The surface that this nanobody covered on a Staphylococcus aureus pathogenicity island protein consisted of an exposed strand, the loops around it and a neighbouring patch of strands, mixing hydrophobic and charged side chains. All structures and outcomes described here were computed, and none was tested by experiment.

Target sequence: MQNLLRTSVQENKIFQSLSSQTKSILLKKIMRYKKNDYLQFSTFEDTHISKQEFYILMSDLEDKKLVSKVLEVYSPYTKNSTGLILDEIIHFNDTLICDETDEDFEITPDNVKVKYKVII

Starting nanobody sequence: QVQLQESGGGLVQPGGSLRLSCAASGRIFDDDRMSWFRQAPGKEREFVAVAIWSSGSTFYADSVQGRFTVSRDDAKNTVYLQMNSLKPEDTAVYYCAIGTRRGRTYRYQYWGQGTQVTVSS

Predicted starting complex, target first:
């Protein structure tokens, strides 16, 4: 499983365009991920991959069914993670009631963080 | 109608490990999420980890990814939080909560009383 993930990353054209140092660090970090772990851009910032490059790479891995997109819901009031994790994108328009009882908000693209679950 | 009981907190040296448990009494539905939160003195409560009952999926806050592991025992309606490589920053009261869904609305409806974790420097 990890060999397929490694091979798929190495074959990616965005990955191939990265500096040798970035390639090495990025690949080393990605190989530490196991099934059910979550990839996200913030963990890879120290590799110097750009946000756009990271999401293009993740999209390619998703097309190959190596990862699956998930949505972490953030409060628009506190700016913190609510801990609500949605497995499917159909859940936009659902509502989260804050535990303070006086607030609710709609789950929209503006208040979620996209992450990628390793599925192999 | 659900009661939650945390256990397993204590004092530990930096780099050490603890395992927290959260036992639920009452019915857990497939869409329910058993989550861990923590609150340090003078700080806002923050999300730590979640186990999604229906899928068996787990998810972690960035600050604990790779150090903490959630597991579950479905027969006991219990979730565990294995905490490794503990840091002084992990010192907090740890709360277990159940996130429920009613229609199209989510809420963290049930909360435990909390268990203290202290990581001494």
């Amino acid at each position: 499983m990890q060999n397929l993930l490694r091979t798929s990353v190495q074959e990616n054209k965005i990955f191939q365009s990265l500096s040798s140092q970035t390639k090495s660090i990025l690949l080393k970090k990605i190989m530490r991920y196991k099934k059910n772990d979550y990839l996200q851009f913030s963990t890879f910032e120290d590799t110097h991959i750009s946000k756009q490059e990271f999401y293009i790479l993740m999209s390619d891995l998703e097309d190959k069914k190596l990862v699956s997109k998930v949505l972490e819901v953030y409060s628009p009031y506190t700016k913190n993670s609510t801990g609500l994790i949605l497995d499917e994108i159909i859940h936009f328009n659902d509502t989260l009631i804050c535990d303070e009882t006086d607030e609710d908000f709609e789950i929209t693209p503006d208040n979620v963080k996209v992450k990628y679950k390793v599925i192999i | 109608q659900v009661q939650l009981q945390e256990s397993g907190g204590g004092l530990v040296q930096p780099g050490g490990s603890l395992r927290l448990s959260c036992a639920a009494s009452g019915r857990i539905f497939d869409d329910d999420r058993m989550s861990w939160f923590r609150q340090a003195p003078g700080k806002e409560r923050e999300f730590v980890a979640v186990a999604i009952w229906s899928s068996g999926s787990t998810f972690y806050a960035d600050s604990v990814q790779g150090r903490f592991t959630v597991s579950r025992d479905d027969a006991k309606n219990t979730v565990y939080l294995q905490m490794n490589s503990l840091k002084p920053e992990d010192t907090a009261v740890y709360y277990c909560a159940i996130g429920t869904r009613r229609g199209r609305t989510y809420r963290y409806q049930y909360w435990g009383q909390g268990t203290q974790v202290t990581v001494s420097s």

Residues were numbered sequentially along each chain, rather than by an antibody scheme. Every substitution was made in the binder, on the current lead, which at first was the starting design.

The first mutant, p.Phe59Leu in CDR2, was predicted to weaken binding greatly. The phenylalanine had rested against target Tyr38, Glu72, Ile85 and Lys115, whereas with leucine the nanobody could not be placed reliably. Leucine is hydrophobic too, so this site probably needed the breadth of a flat aromatic ring.

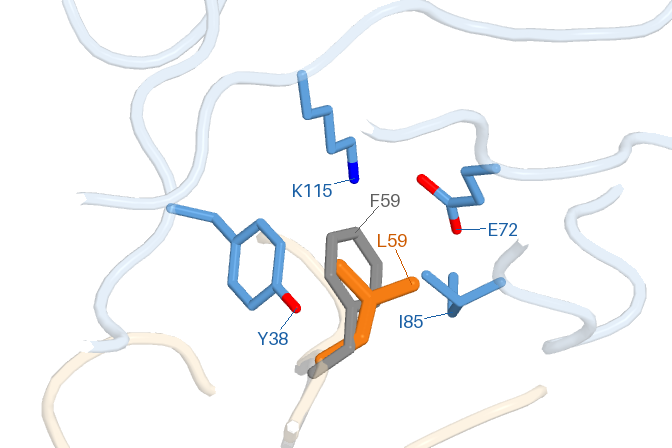
p.Phe59Leu overlaid on the lead's pose near target Tyr38, Glu72, Ile85 and Lys115, with the old side chain gray, the new one orange and target residues blue. The close-ups each come from a single predicted structure, whose polar contacts are dashed; the description keeps to bonds found in a majority of the models.

With p.Arg33Ala in CDR1, the modelled interaction became much weaker. The arginine had lain against target Leu84 and hydrogen-bonded to the backbone of Ile85. No dependable binding arrangement emerged with alanine, whose methyl group presumably could replace neither the reach nor the hydrogen bond.

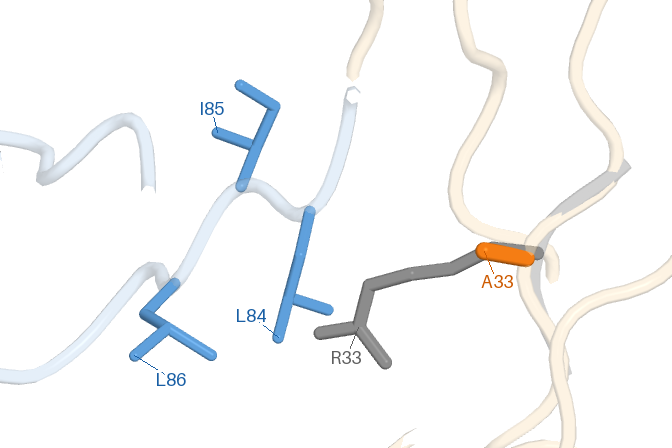
p.Arg33Ala overlaid on the lead's pose beside target Leu84, Ile85 and Leu86.

A double mutant, p.Ser55Lys in CDR2 with p.Tyr106Phe in CDR3, was far less likely to bind, by the model. Binder Ser55 had made no consistent contact. Binder Tyr106 had nestled among target Leu84, Leu86, Asp94, Leu96 and Ile107, its backbone pairing with Thr95 and Ile97. The mutant's position on the target was uncertain, and the effect of the added positive charge could not be separated from that of the missing hydroxyl.

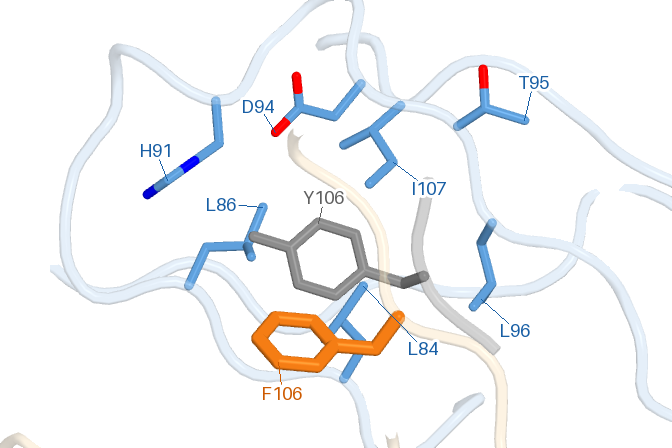
p.Tyr106Phe overlaid on the lead's pose among target Leu84, Leu86, His91, Asp94, Leu96 and Ile107.

The substitution p.Arg33Val was predicted to diminish binding sharply, and it yielded no trustworthy complex. Valine offered more hydrophobic surface than alanine, but its side chain likewise could not hydrogen-bond to the backbone of target Ile85. Together, these mutants suggested that a short nonpolar group was insufficient here.

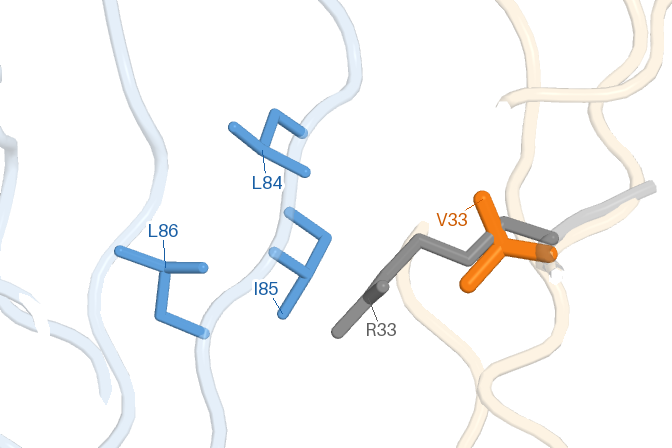
p.Arg33Val overlaid on the lead's pose beside target Leu84, Ile85 and Leu86.

Introducing p.Phe59Glu made the modelled interaction far weaker, leaving the docking unresolved. Glutamate might have paired with target Lys115, but it removed the ring that had met Tyr38 and Ile85 and brought a negative charge near Glu72. As with leucine, loss of the ring was a plausible cause.

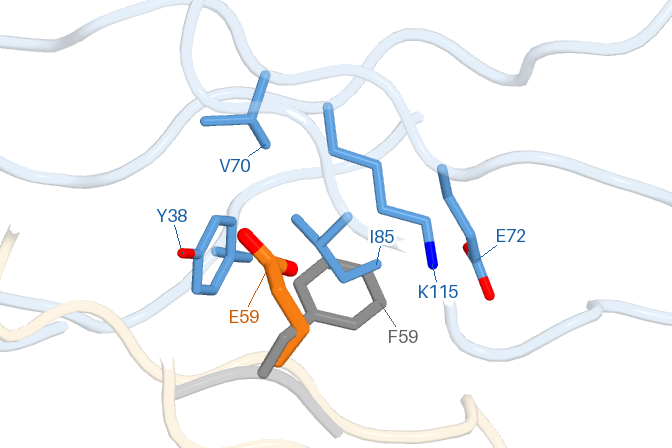
p.Phe59Glu overlaid on the lead's pose near target Tyr38, Glu72, Ile85 and Lys115.

The p.Ser55Asp mutant was more likely to bind, by the model, and became the current lead. Neither serine nor aspartate touched the target consistently. Elsewhere, binder Glu44, Phe47 and Arg107 gained contact with target Thr78, Thr82 and Asp99, respectively. The salt bridge from binder Arg45 to target Asp99 was lost, as were hydrogen bonds to target Asn80 and Gly83. These scattered shifts did not clearly explain the gain.

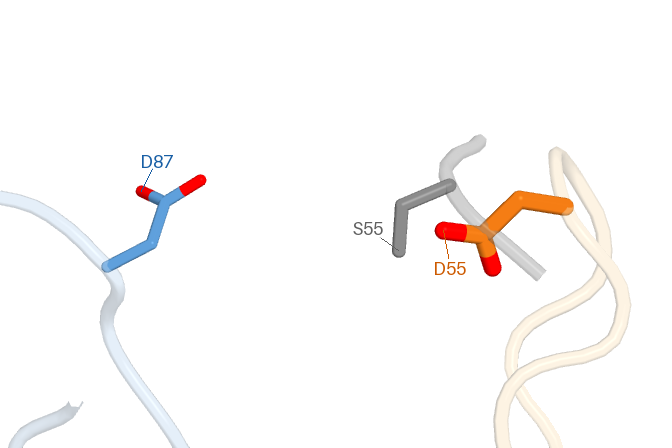
p.Ser55Asp shown with target Asp87.

In CDR3, p.Arg104Ser was predicted to weaken binding severely. The arginine had leaned on target Asp94 and formed a salt bridge with it, while its backbone paired with Thr95. Serine could in principle keep the backbone pairing, yet no convincing complex formed, which implicated the long, positively charged side chain.

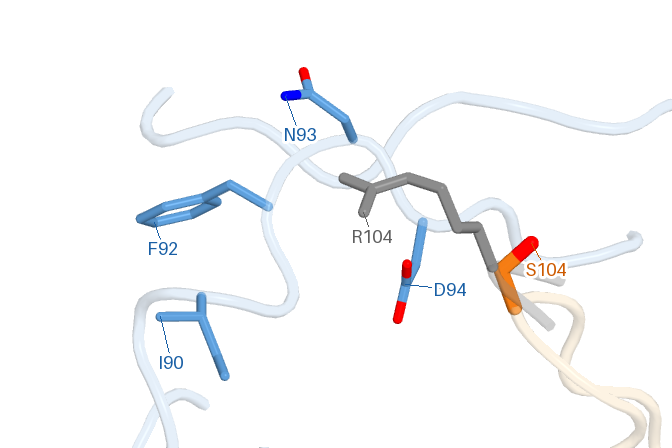
p.Arg104Ser shown with target Ile90, Phe92, Asn93 and Asp94.

Also in CDR3, p.Gly99Leu was predicted to boost binding and was carried forward alongside p.Ser55Asp. The glycine had made no lasting contact, whereas leucine grazed target Leu84 and Leu96. In CDR2, the backbone of binder Asp55 gained a hydrogen bond to target Asn36, and binder Ser57 met Asn36 and moved its hydrogen bond from target Lys117 to Tyr38. The leucine may have extended the hydrophobic cluster or stiffened the loop, although its own contact was light.

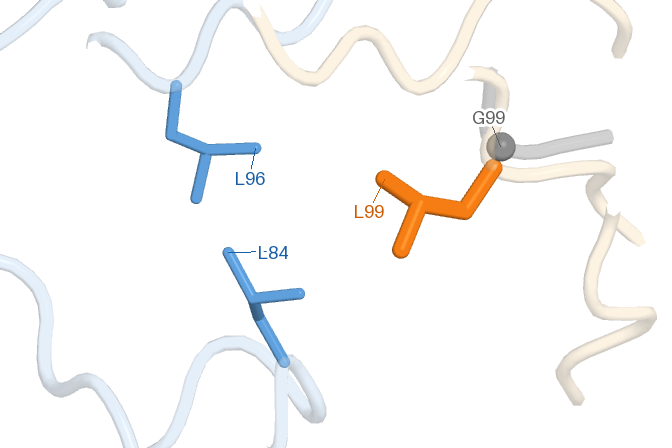
p.Gly99Leu shown with target Leu84 and Leu96.

The modelled interaction became much weaker with p.Tyr106Arg. In the current lead, the tyrosine sat against target Leu84, Leu86, Asp94 and Leu96 and hydrogen-bonded to His91. Arginine gave no reliable placement despite the nearby aspartate, probably because a flexible, charged chain suited this leucine-lined site less well than a ring.

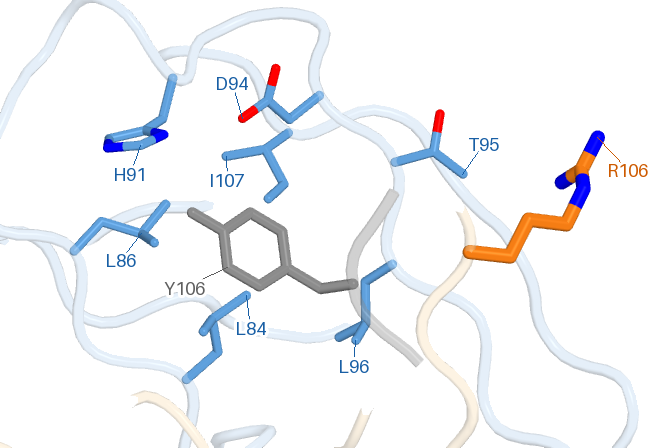
p.Tyr106Arg overlaid on the lead's pose among target Leu84, Leu86, His91, Asp94 and Leu96.

Combining p.Arg33Lys with p.Tyr106Glu left the nanobody far less likely to bind, by the model, and without a well-defined position. Lysine kept the charge but not the guanidinium group of the arginine that had bonded to the target Ile85 backbone. Glutamate replaced the ring among the target leucines with an acid close to Asp94. Either substitution, or both, could have been responsible.

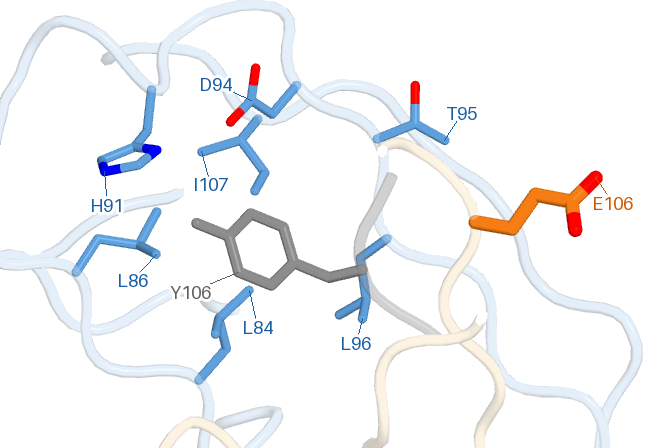
p.Tyr106Glu overlaid on the lead's pose among target Leu84, Leu86, His91, Asp94 and Leu96.

The pair p.Phe59Asp and p.Tyr108Ser was predicted to diminish binding greatly. Binder Tyr108, in CDR3, had hydrogen-bonded to the target Thr82 backbone, contacted Leu96 and Cys98, and paired its own backbone with Ile97 and Asp99. With both rings removed, no credible complex was obtained. The earlier single mutants suggested that losing binder Phe59 could have sufficed, so the serine's effect remained unknown.

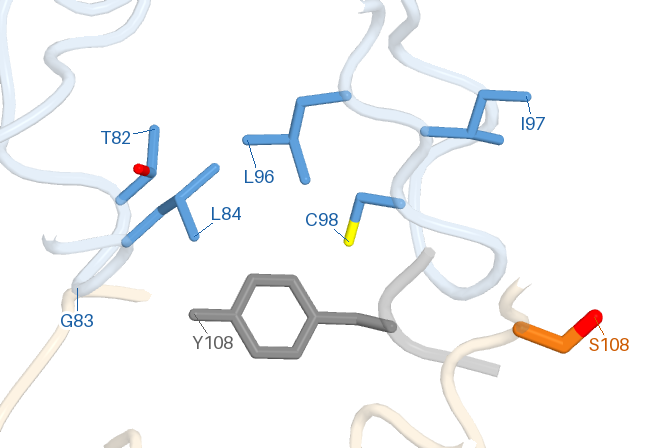
p.Tyr108Ser overlaid on the lead's pose near target Thr82, Leu96, Ile97 and Cys98.

The CDR3 substitution p.Thr105Ser left predicted binding essentially unchanged and was not retained. Threonine had rested on target Ile97, while serine, which lacks the methyl group, instead hydrogen-bonded to Thr95. A small hydrophobic contact appeared to have been traded for a polar one of similar value.

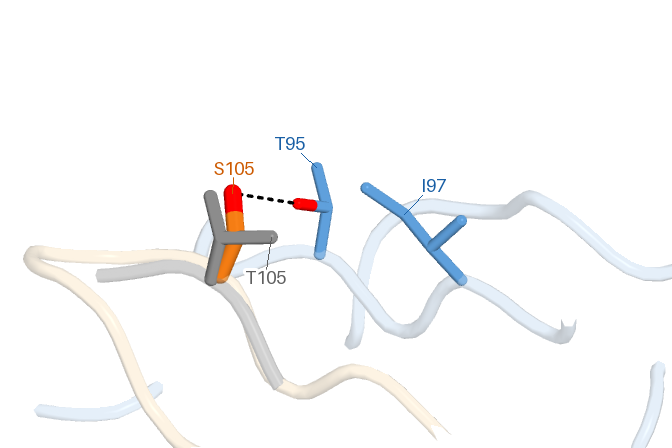
p.Thr105Ser shown with target Thr95 and Ile97.

The p.Tyr108Lys mutant was much less likely to bind, by the model. Lysine only brushed target Thr82, Ile97 and Asp99, without the tyrosine's hydrogen bonds or its contact with Leu96 and Cys98. Binder Phe37 replaced Phe47 against target Thr82, binder Glu44 regained target Asn80 and binder Leu99 settled onto target Leu84, but CDR2 lost its hold on target Asn36. A flexible chain apparently supported this end of CDR3 less well than a ring.

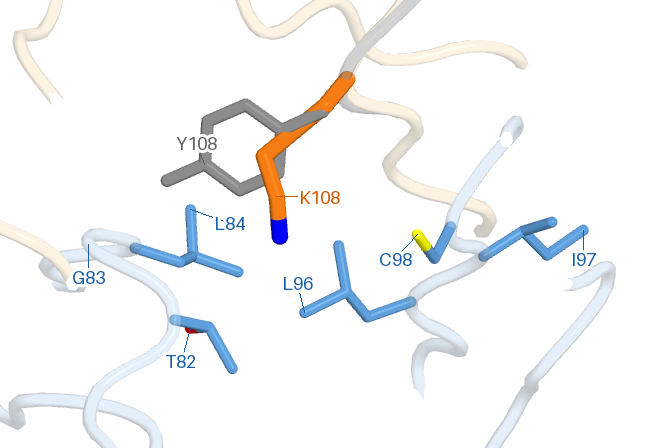
p.Tyr108Lys shown with target Thr82, Leu96, Ile97 and Cys98.

Together, p.Thr58Val in CDR2 and p.Tyr108His were predicted to strengthen binding, and both entered the current lead. Valine, like the threonine, only skimmed target Asn36 and Tyr38. Histidine gave up the tyrosine's contacts with target Thr82, Leu96, Ile97 and Cys98, instead lying against Asp99 and hydrogen-bonding to it. Binder Glu44, Arg45 and Thr105 gained hydrogen bonds to target Asn80, the Asp99 backbone and Thr95, respectively. Binder Arg107 lost its salt bridge to target Asp99, and binder Phe47 left Thr82. A compact polar ring may have suited this acidic loop, but neither substitution was tested alone.

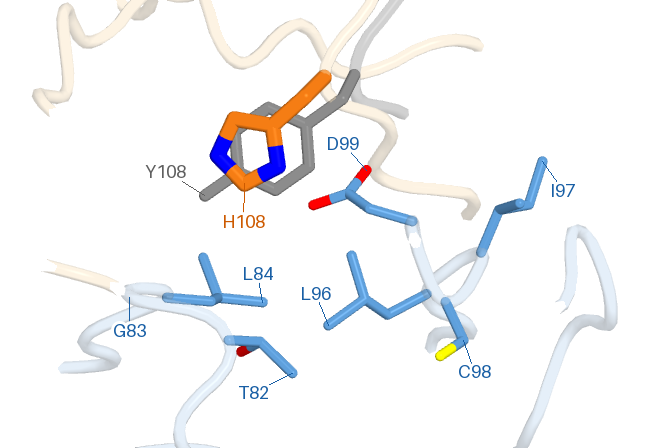
p.Tyr108His shown with target Thr82, Leu96, Ile97, Cys98 and Asp99.

With p.Val50Phe in CDR2, the modelled interaction became far weaker, and the current lead was kept. Valine had made only glancing contact with target Gly83 and Ile85. Phenylalanine pressed against Ile85, and binder Asp62 gained a salt bridge to target Lys115, but binder Ser57 lost both its packing and its hydrogen bond with target Tyr38. The added bulk may have nudged CDR2 away from that patch.

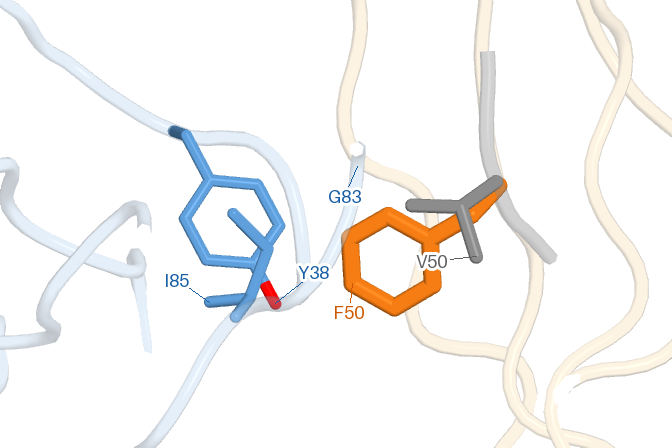
p.Val50Phe shown with target Tyr38, Gly83 and Ile85.

The best design overall carried p.Ser55Asp, p.Thr58Val, p.Gly99Leu and p.Tyr108His, and it was far more likely to bind than the starting nanobody, by the model. Its interface was predicted with confidence and included a salt bridge from binder Asp55 to target Lys117, which had not been evident when that substitution first appeared.

Final nanobody sequence: QVQLQESGGGLVQPGGSLRLSCAASGRIFDDDRMSWFRQAPGKEREFVAVAIWSDGSVFYADSVQGRFTVSRDDAKNTVYLQMNSLKPEDTAVYYCAILTRRGRTYRHQYWGQGTQVTVSS

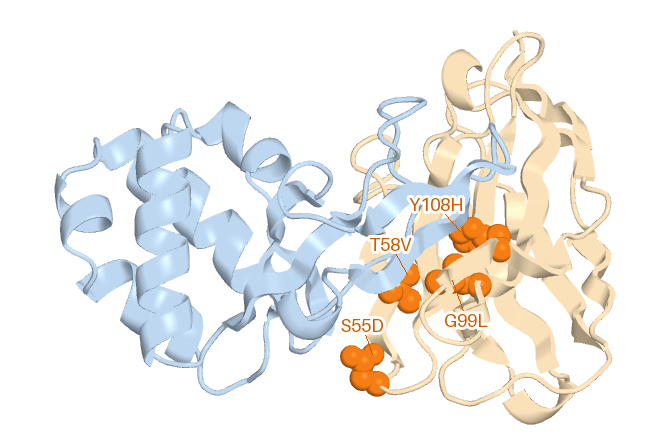
The final complex, with the target pale blue, the binder pale orange and the side chains that differ from the start as orange spheres.

Overall, the predictions favored a CDR3 whose backbone paired with target Thr95 and Ile97, with binder Tyr106 set among target Leu84, Leu86 and Leu96 and binder Arg104 bridging to target Asp94. They also favored binder Arg33 reaching the target Ile85 backbone, and the ring of binder Phe59 against target Tyr38, Glu72, Ile85 and Lys115. Around these anchors, the preferred binder residues were aspartate at position 55, leucine at 99 and, as a pair, valine at 58 with histidine at 108. Position 105 accepted either threonine or serine. The changes to avoid, according to the predictions, were short side chains in place of Arg33 or Arg104, nonaromatic residues at 59, charged residues at 106, lysine at 108 and a bulky ring at 50.